# Editing a nanobody against pimeloyl-ACP methyl ester carboxylesterase

The target is bacterial pimeloyl-ACP methyl ester carboxylesterase: MADRAAVVMLHGIGADARLWQPQAGSFAARGYRPVPLDFPGYGARPPVEAMDFEGLAADVEAAIAERGLERVVLLGHSMGGMVAQTLLRRRPDAYAAAILCATSPAFGNPSGEFQQKFVAARLKPLDEGRSMADMAEENFSHLTGPAGAGTPWRGHAIAVLGSTPSPTFRAAVRCLVTFDERASLGAIRVPVLCLAGEVDTNAPAPVMERMAGKIPGAEYRCMAGVGHLPNIEAPEAFDTIVLDFLDRHLPRNDTNERTA

The starting nanobody, numbered sequentially rather than by an antibody scheme: QVQLQESGGGLVQAGGSLRLSCAASGSISSNSVMGWYRQAPGKQRELVAAITSSGTAVYANSVKGRFTISRDNAANTVYLQMNSLKPEDTAVYYCNVDLDKNPYTGEDYWGQGTQVTVSS

A model of the two together, with the target as the first chain:
């Protein structure tokens, strides 16, 4: 029984592999192997004091090799979407497809005034002694839009968002402002879906649409009323969009023909 | 606001060379990406080459080894040296500047294009 592809799922700055739980059953039911990964410093992995995008990409490449995954789809959310772009620059034709969700092609100029203020603002609560757990419910509220108001995954998401170690979050915020893959987007040679939340204030839909315009043949989708956590806020719509995209671009591997 | 003026296109025989230039007027940030894209009839616009303000360049596979992108930051100008031209390089070539001064808003500018025609 060969899966149609392994879907390597890459989380954002304040999450971990568990944030992909809403997708596990639905992706498996469509014949895709879900492979949610923890970046170094997240989930069961020890906290870190520093990170960079080359190291994060190398860690994903190692995980793919260690698991013997052959046909790989990258599904990256936010910072995980930036890691996916880094992976695609390193090997622009090595993956079966990619979904870039609620992300950006650039955040980086660490010496820039905007970036310095962004880092300071994101670290201030930690400097004042708050933990990610202390802020999780507030963060969930700020990250989500009206489409997510009734999600059954609210409690799960809050627990995941609250679990990020403070040193890891500090390192991730500092890493985020170094990101810039704008120059490499046009060299990507695999099918790409850019998926935005309409009311996402962290990864605005117009920026996502422009990014799609720089990637050869990329598709762009925008989810109405959805904020920064599309797979949590509207899991059925998210799954439909992503799985239909994958079905169009990936061949069937098994032949369970009943008719012709 | 940024205005882009391309020059250097034209007709050339296969194997020949052309040099495109694109001057940007207005304020260009230190984190800008400048580049060249092309569009042949009936095809989507595609990257040819892009270059960061620090000089890091990326090329489409179809032009690697034949085309060289460079930029003069003081003049806000990007160049594309096109050598060993082939008929499949025939297209309208567009200059692009991606400013992204604020990653939430982004600023992306395009020139009007210059025709490059490579005869066999």
């Amino acid at each position: 029984m060969a899966d149609r592809a392994a879907v390597v799922m890459l989380h954002g700055i304040g999450a971990d592999a568990r944030l992909w739980q809403p997708q596990a059953g639905s992706f498996a039911a469509r014949g895709y192997r879900p492979v949610p990964l923890d970046f170094p410093g997240y989930g069961a992995r020890p906290p870190v004091e520093a990170m960079d995008f080359e190291g994060l990409a190398a860690d994903v490449e190692a995980a793919i090799a260690e698991r013997g995954l052959e046909r790989v789809v990258l599904l990256g959310h936010s910072m995980g979407g930036m890691v996916a772009q880094t992976l695609l620059r390193r090997r622009p034709d090595a993956y079966a497809a990619a979904i870039l969700c609620a992300t950006s092609p650039a955040f980086g100029n660490p010496s820039g005034e905007f970036q310095q203020k962004f880092v300071a603002a994101r670290l201030k609560p930690l400097d004042e002694g708050r933990s990610m757990a202390d802020m999780a419910e507030e963060n969930f509220s700020h990250l989500t839009g009206p489409a997510g108001a009734g999600t059954p995954w609210r409690g799960h998401a809050i627990a995941v968002l609250g679990s990020t170690p403070s040193p890891t979050f500090r390192a991730a915020v500092r890493c985020l402002v170094t990101f810039d893959e704008r120059a490499s987007l046009g060299a990507i040679r695999v099918p790409v879906l850019c998926l935005a939340g309409e009311v996402d204030t962290n990864a605005p839909a117009p920026v996502m649409e422009r990014m799609a315009g720089k990637i050869p043949g990329a598709e762009y989708r925008c989810m109405a009323g959805v904020g920064h956590l599309p797979n949590i806020e509207a899991p059925e719509a998210f799954d439909t969009i992503v799985l239909d995209f994958l079905d169009r671009h990936l061949p069937r591997n098994d032949t369970n023909e009943r008719t012709a | 606001q940024v205005q882009l003026q391309e020059s250097g296109g034209g007709l050339v025989q296969a194997g020949g060379s052309l040099r495109l230039s694109c001057a940007a007027s207005g304020s260009i940030s230190s984190n800008s990406v400048m580049g060249w894209y092309r569009q042949a009839p009936g095809k989507q616009r595609e990257l040819v080459a892009a270059i960061t303000s620090s000089g890091t360049a990326v090329y489409a596979n179809s032009v690697k080894g034949r085309f060289t992108i460079s930029r003069d930051n003081a003049a806000n100008t990007v160049y594309l040296q096109m050598n060993s031209l082939k008929p499949e390089d025939t297209a309208v070539y567009y200059c692009n500047v991606d400013l992204d001064k604020n990653p939430y808003t982004g600023e992306d500018y395009w020139g009007q294009g210059t025709q490059v025609t490579v005869s066999s």

All structures and changes in binding here are predictions, not measurements.

## Mutant 1: N102D

The binder's N102, in CDR3, only grazes target F114. The predicted consequence of N102D is preserved binding. Aspartate rests against F114, while the binder's Y104 loses touch with target F107. A side chain of similar size seems acceptable here, even when charged. The starting design remains the parent sequence.

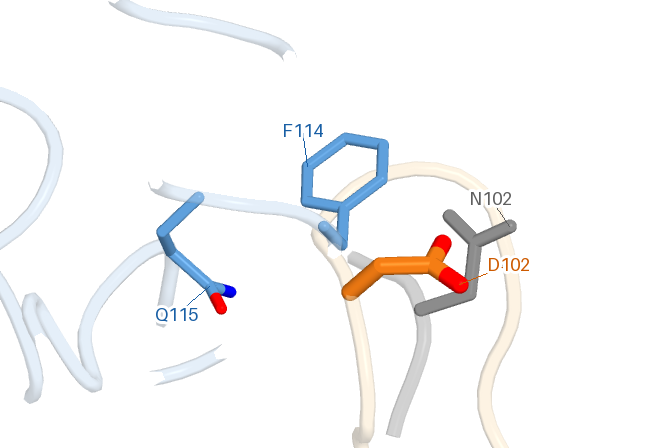
N102D near target F114 and Q115, with the old side chain gray, the new one orange and target residues blue. Throughout, dashed lines are the polar contacts of just the one model drawn; a bond that most other predictions lack is treated as absent in the text.

## Mutant 2: S32E

S32, in the binder's CDR1, brushes target R182. If the binder is given S32E, it is predicted to bind about the same. Glutamate could in principle pair with arginine, but this one finds no stable partner, and binder Y104 again leaves target F107. The edit is not kept.

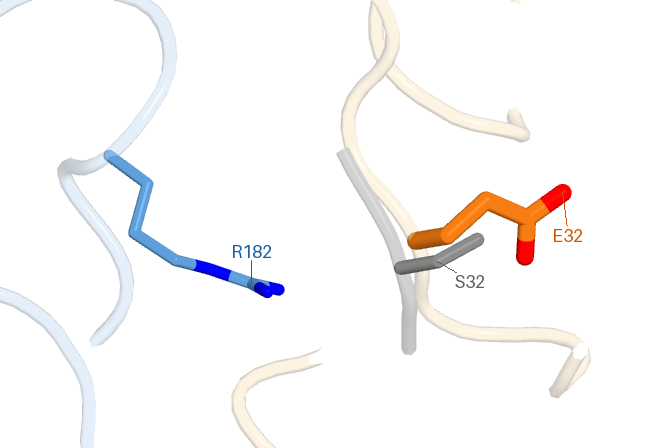
S32E beside target R182.

## Mutant 3: L99N

The binder's L99, in CDR3, makes only glancing contact with target R182. With L99N, the modelled hold on the target tightens, and this becomes the parent sequence.

The asparagine has no lasting target contact. Elsewhere, binder N31 settles against target G108 and the backbone of binder K101 hydrogen-bonds to target Q115, although binder Y104 loses target F107. The benefit is probably indirect, perhaps through the way CDR3 sits.

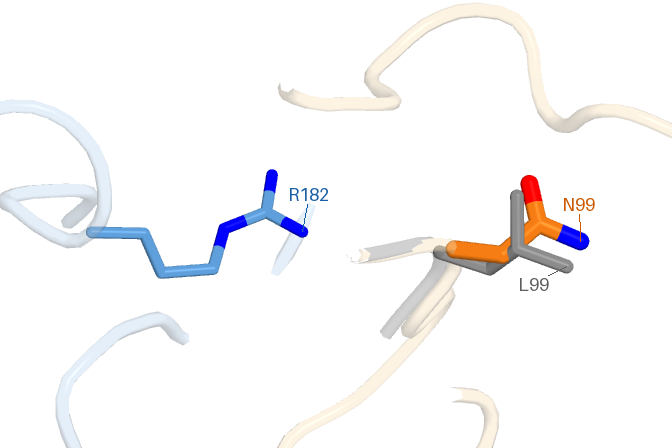
L99N beside target R182.

## Mutant 4: N102Y + Y104F + G106D

In the parent's CDR3, N102 now lies against target F114, Y104 against target F114, N202 and P204, and G106 just reaches target R210. Trying N102Y + Y104F + G106D, we see binding drop, per the model.

Y102 trades F114 for target P105, A106, R182 and V207, and its backbone bonds to target Q115. F104, lacking the hydroxyl, loses N202, D106 still only skims R210, and binder N31 leaves target G108. The loop may be rearranging around the larger residue at 102, but no single edit can be blamed. None is kept.

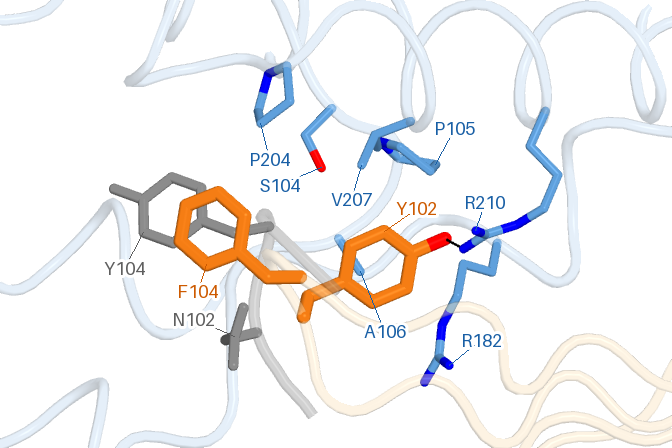
N102Y and Y104F, with target residues including P105, A106, R182, P204 and V207.

## Mutant 5: N31S + D100K + Y104P

Binder N31, in CDR1, touches target G108 and N109 and bonds to target R182 through its backbone. In CDR3, D100 grazes target R182 and R210, and Y104 covers target F114, N202 and P204. Against the target, N31S + D100K + Y104P makes for a much worse predicted binder.

S31 retains only the backbone bond, P104 gives up N202, and binder K101 loses its bond to target Q115. K100 lies against R182, putting like charges together. Repulsion, lost packing and proline's backbone constraint are all plausible causes. The parent sequence stands.

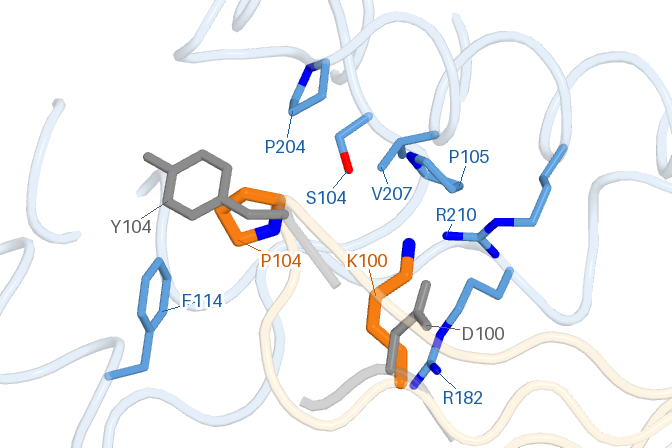
Y104P and D100K, with target residues including F114, R182, P204 and R210.

## Mutant 6: N102H

Binder N102 rests on target F114. The computed consequence of N102H is weakened binding. Histidine still meets F114, and binder D100 and Y104 pick up target R182 and F107, respectively. However, the N31 contact with target G108 and the K101 bond to target Q115, both acquired with L99N, disappear. The ring may nudge the loop out of that arrangement, and the edit is dropped.

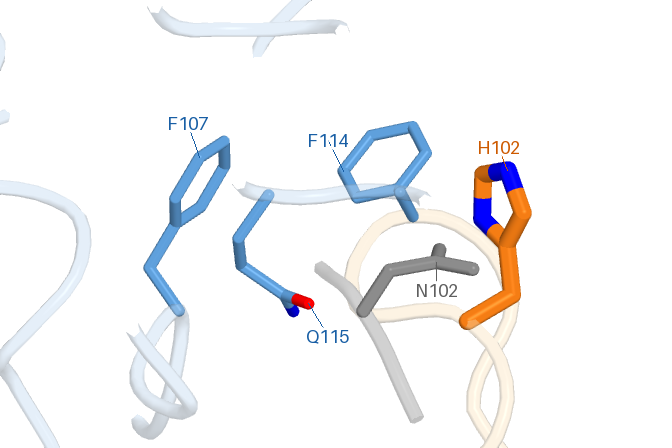
N102H near target F107, F114 and Q115.

## Mutant 7: D100Q

The binder's D100 sits at the edge of target R182 and R210, hardly touching either. Given D100Q, the binder is expected to bind the target better.

Glutamine hydrogen-bonds to target S104 and to the backbone of target A106. It is longer than aspartate and can donate hydrogen bonds as well as accept them, which probably lets it engage this target loop. The edit joins L99N in the parent sequence.

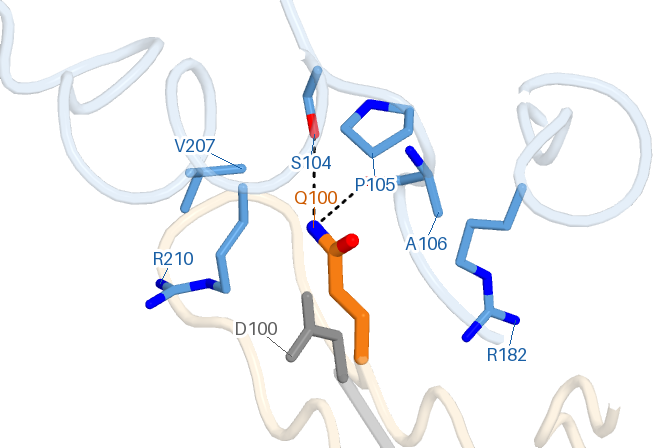
D100Q, with target residues including S104, A106, R182 and R210.

## Mutant 8: I28V + S29D + K101E

Binder I28 and S29, in CDR1, have no persistent target contacts, while K101 bonds to target Q115 through its backbone. With I28V + S29D + K101E, the predicted grip tightens, and all three edits enter the parent sequence.

V28 and D29 stay clear of the target, and E101 keeps the backbone bond. Binder D108 regains a salt bridge to target R210 that the starting design had. Extra negative charge may suit a site lined with arginine and lysine, though the individual contributions cannot be separated.

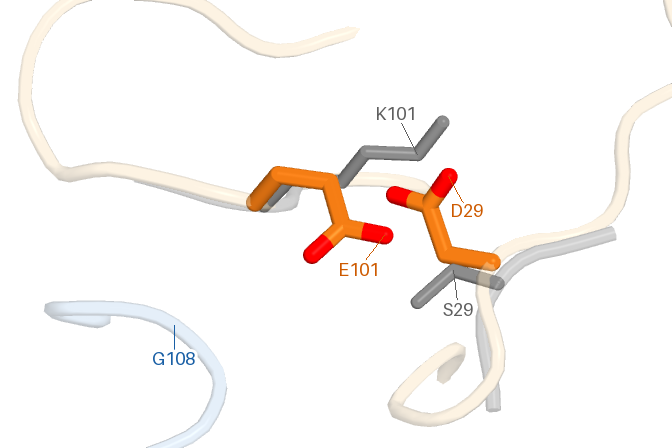
K101E and S29D, shown with target G108.

## Mutant 9: P103Y

The binder's P103, in CDR3, nestles against target F107 and F114. When we try P103Y, modelled binding falls. Tyrosine touches target S104, F107 and N202 and bonds to the N202 backbone, but abandons F114. Proline's compact ring probably fits the phenylalanines better and may also hold the loop in shape, so it stays.

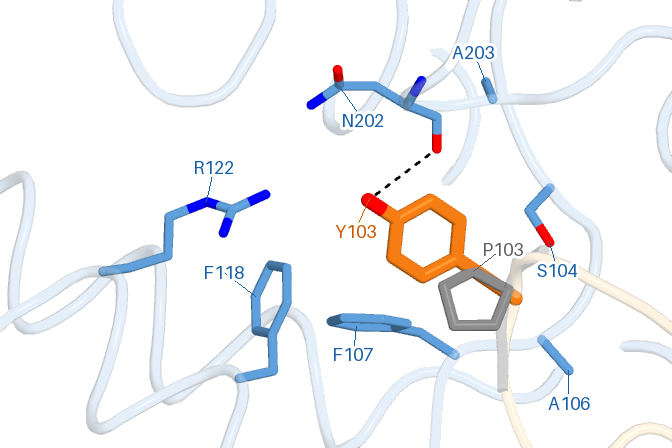
P103Y, with target residues including S104, F107 and N202.

## Mutant 10: T56S + Q100N + E107K

Binder T56, in CDR2, has no steady partner, and E107, in CDR3, grazes target R210. In the current parent, Q100 bonds to target S104, R210 and the A106 backbone, and lies against A106 and target R182. T56S + Q100N + E107K makes for a worse binder in the prediction.

The shorter N100 keeps its A106 and R182 contacts but loses the bonds to S104 and R210. S56 and K107 engage no more than their predecessors. Binder D98 loses its salt bridge to R210 and binder L47 leaves target A187, despite new contacts from binder Y37, N61 and G106. Shorter reach at 100 and positive charge near R210 are both suspects. The edits are discarded.

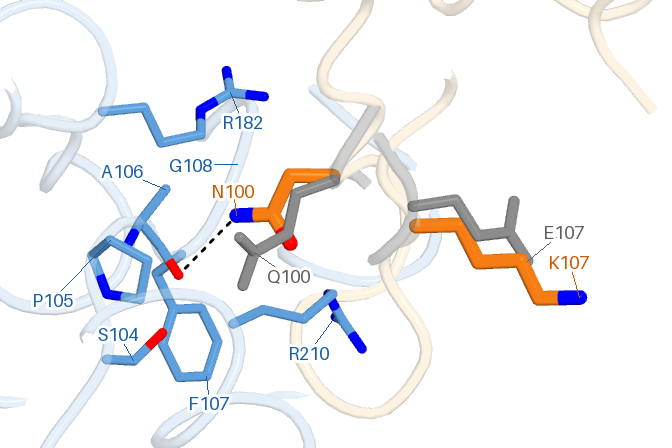
Q100N and E107K, with target residues including S104, A106, R182 and R210.

## Mutant 11: T105S

Binder T105, in CDR3, skims target V207 and R210. The expected consequence of T105S is essentially unchanged binding. Serine brushes only V207, and binder N31 gains a bond to the backbone of target G108. Threonine's methyl group apparently matters little, and the parent sequence stays as it is.

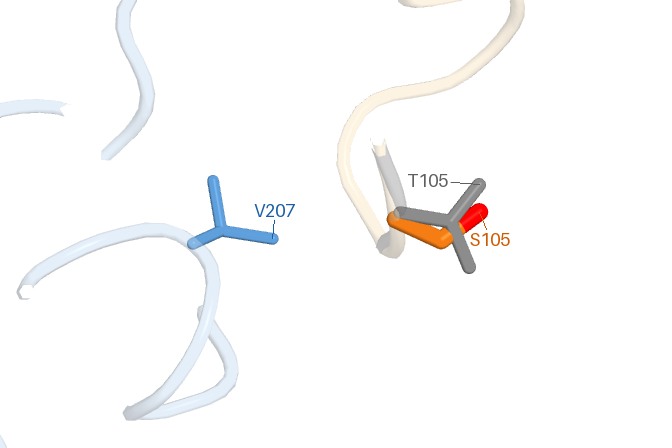
T105S beside target V207.

## Mutant 12: E101L

Binder E101 bonds to target Q115 through its backbone. If the binder is given E101L, it is predicted to bind worse. Leucine preserves that bond, as lysine did, but the salt bridge from binder D108 to target R210 goes. That bridge also appeared when glutamate arrived, suggesting an indirect role for the acidic side chain. E101 is retained.

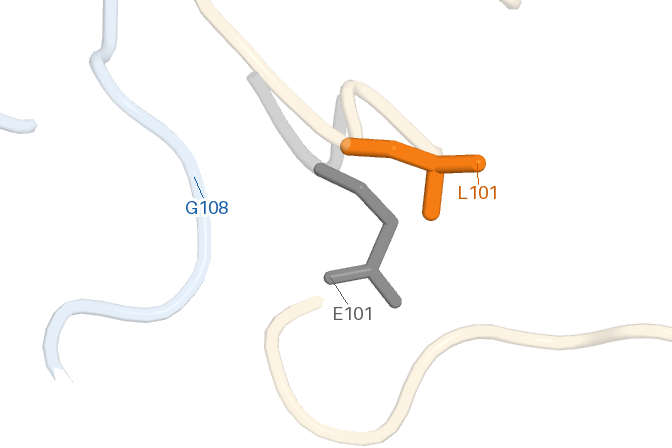
E101L, shown with target G108.

## Mutant 13: T52F + P103Y + G106W

Binder T52, in CDR2, grazes target A183, P103 sits on target F107 and F114, and G106 brushes target R210. With T52F + P103Y + G106W, the computed hold loosens sharply.

The aromatics find plenty to touch on the target. F52 meets D180 and A183, Y103 leaves F114 and reaches as far as M82, and W106 spreads across P105, V207, R210, M211 and K214. Meanwhile, binder D98 and D108 lose their salt bridges to R210, and binder V58 leaves target S184. The added bulk seems to displace more useful interactions. P103Y is unfavorable alone, but the other edits' shares are unknown. None carries forward.

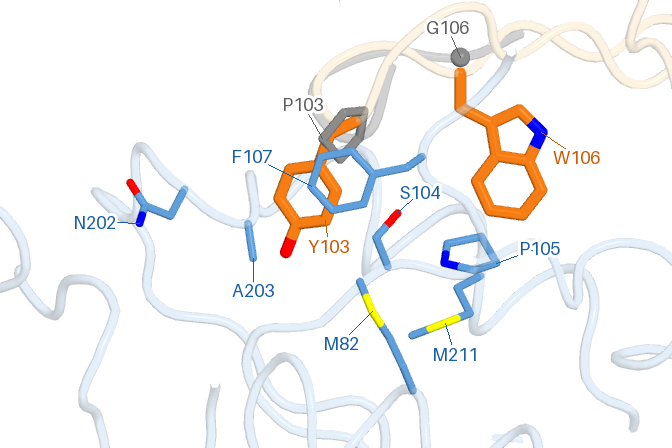
P103Y and G106W, with target residues including M82, F107, N202 and M211.

## Mutant 14: N102W

Binder N102 still lies against target F114. We try N102W, and binding drops steeply, per the model. Tryptophan contacts both target F107 and F114, but binder Q100 loses its bonds to target S104 and A106, and binder D98 its bridge to target R210. Together with the histidine and tyrosine mutants, this suggests that a ring at 102 disturbs its neighbors. Asparagine stays.

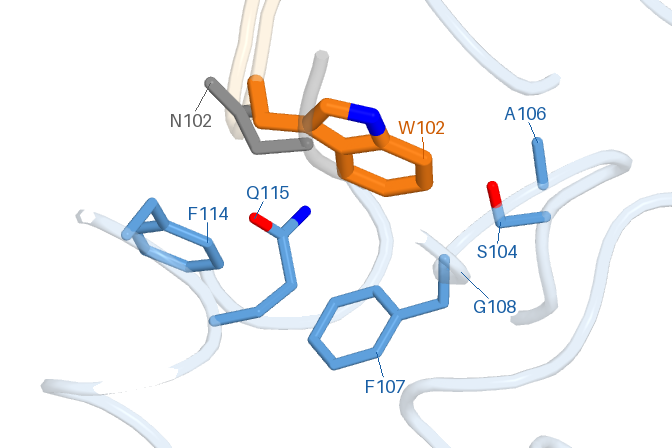
N102W, with target residues including S104, A106, F107 and F114.

## Mutant 15: D98G

The binder's D98, in CDR3, forms salt bridges with target R182, R210 and K214, plus a backbone hydrogen bond to R182. Against the target, D98G makes for a far worse predicted binder. Glycine retains only a faint contact with R182. The likely cause is losing the carboxylate that ties this basic cluster to the binder, perhaps compounded by a floppier loop. The edit is rejected.

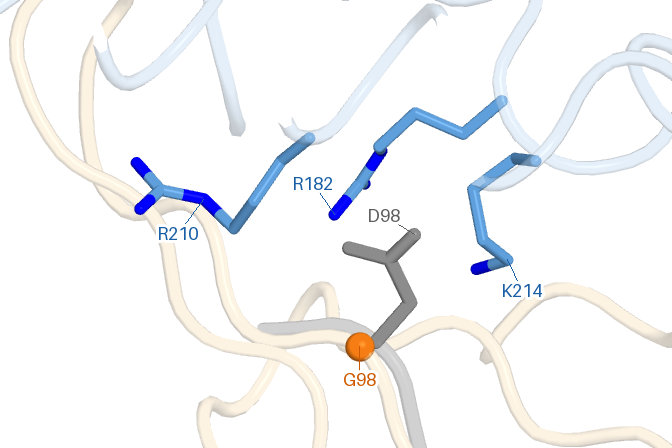
D98G among target R182, R210 and K214.

## What this target wants

The best design overall is mutant 8, carrying I28V + S29D + L99N + D100Q + K101E. It is predicted to bind far better than the start, with a confidently modelled interface.

Its sequence: QVQLQESGGGLVQAGGSLRLSCAASGSVDSNSVMGWYRQAPGKQRELVAAITSSGTAVYANSVKGRFTISRDNAANTVYLQMNSLKPEDTAVYYCNVDNQENPYTGEDYWGQGTQVTVSS

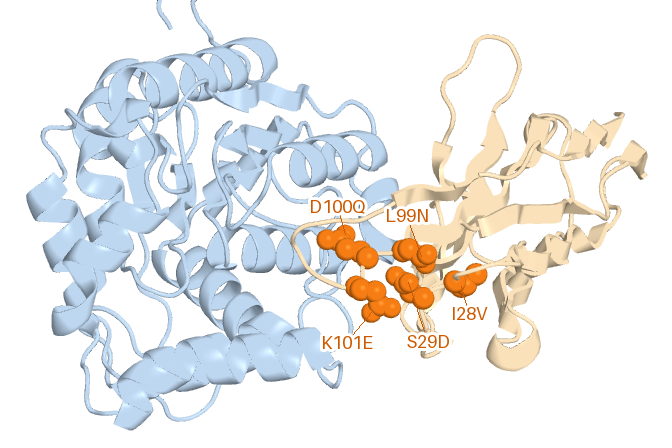
The final complex, with the target pale blue, the binder pale orange and side chains that differ from the start as orange spheres.

The predictions favor a CDR3 that meets target R182, R210 and K214 with acidic side chains, above all binder D98, supported by D108. They favor glutamine at binder position 100, long and polar enough to bond with target S104, A106 and R210. Asparagine beats leucine at 99 and glutamate beats leucine at 101, apparently indirectly.

Against target F107 and F114, the preferred binder pattern is a small polar residue at 102 followed by proline at 103. Y104 extends this patch to target P204, though it is never edited alone. Binder V33, L47, A50 and V58 supply nonpolar packing along the target helix from R182 to A187, and N96 bonds to target K214, but alternatives there are untested.

The predictions argue against removing the acid at binder position 98 or placing aromatics at 102 or 103. Lysine near the target's arginines also looks risky, on the weaker evidence of combined edits. In these models, extra contact rarely pays when it costs existing salt bridges and hydrogen bonds.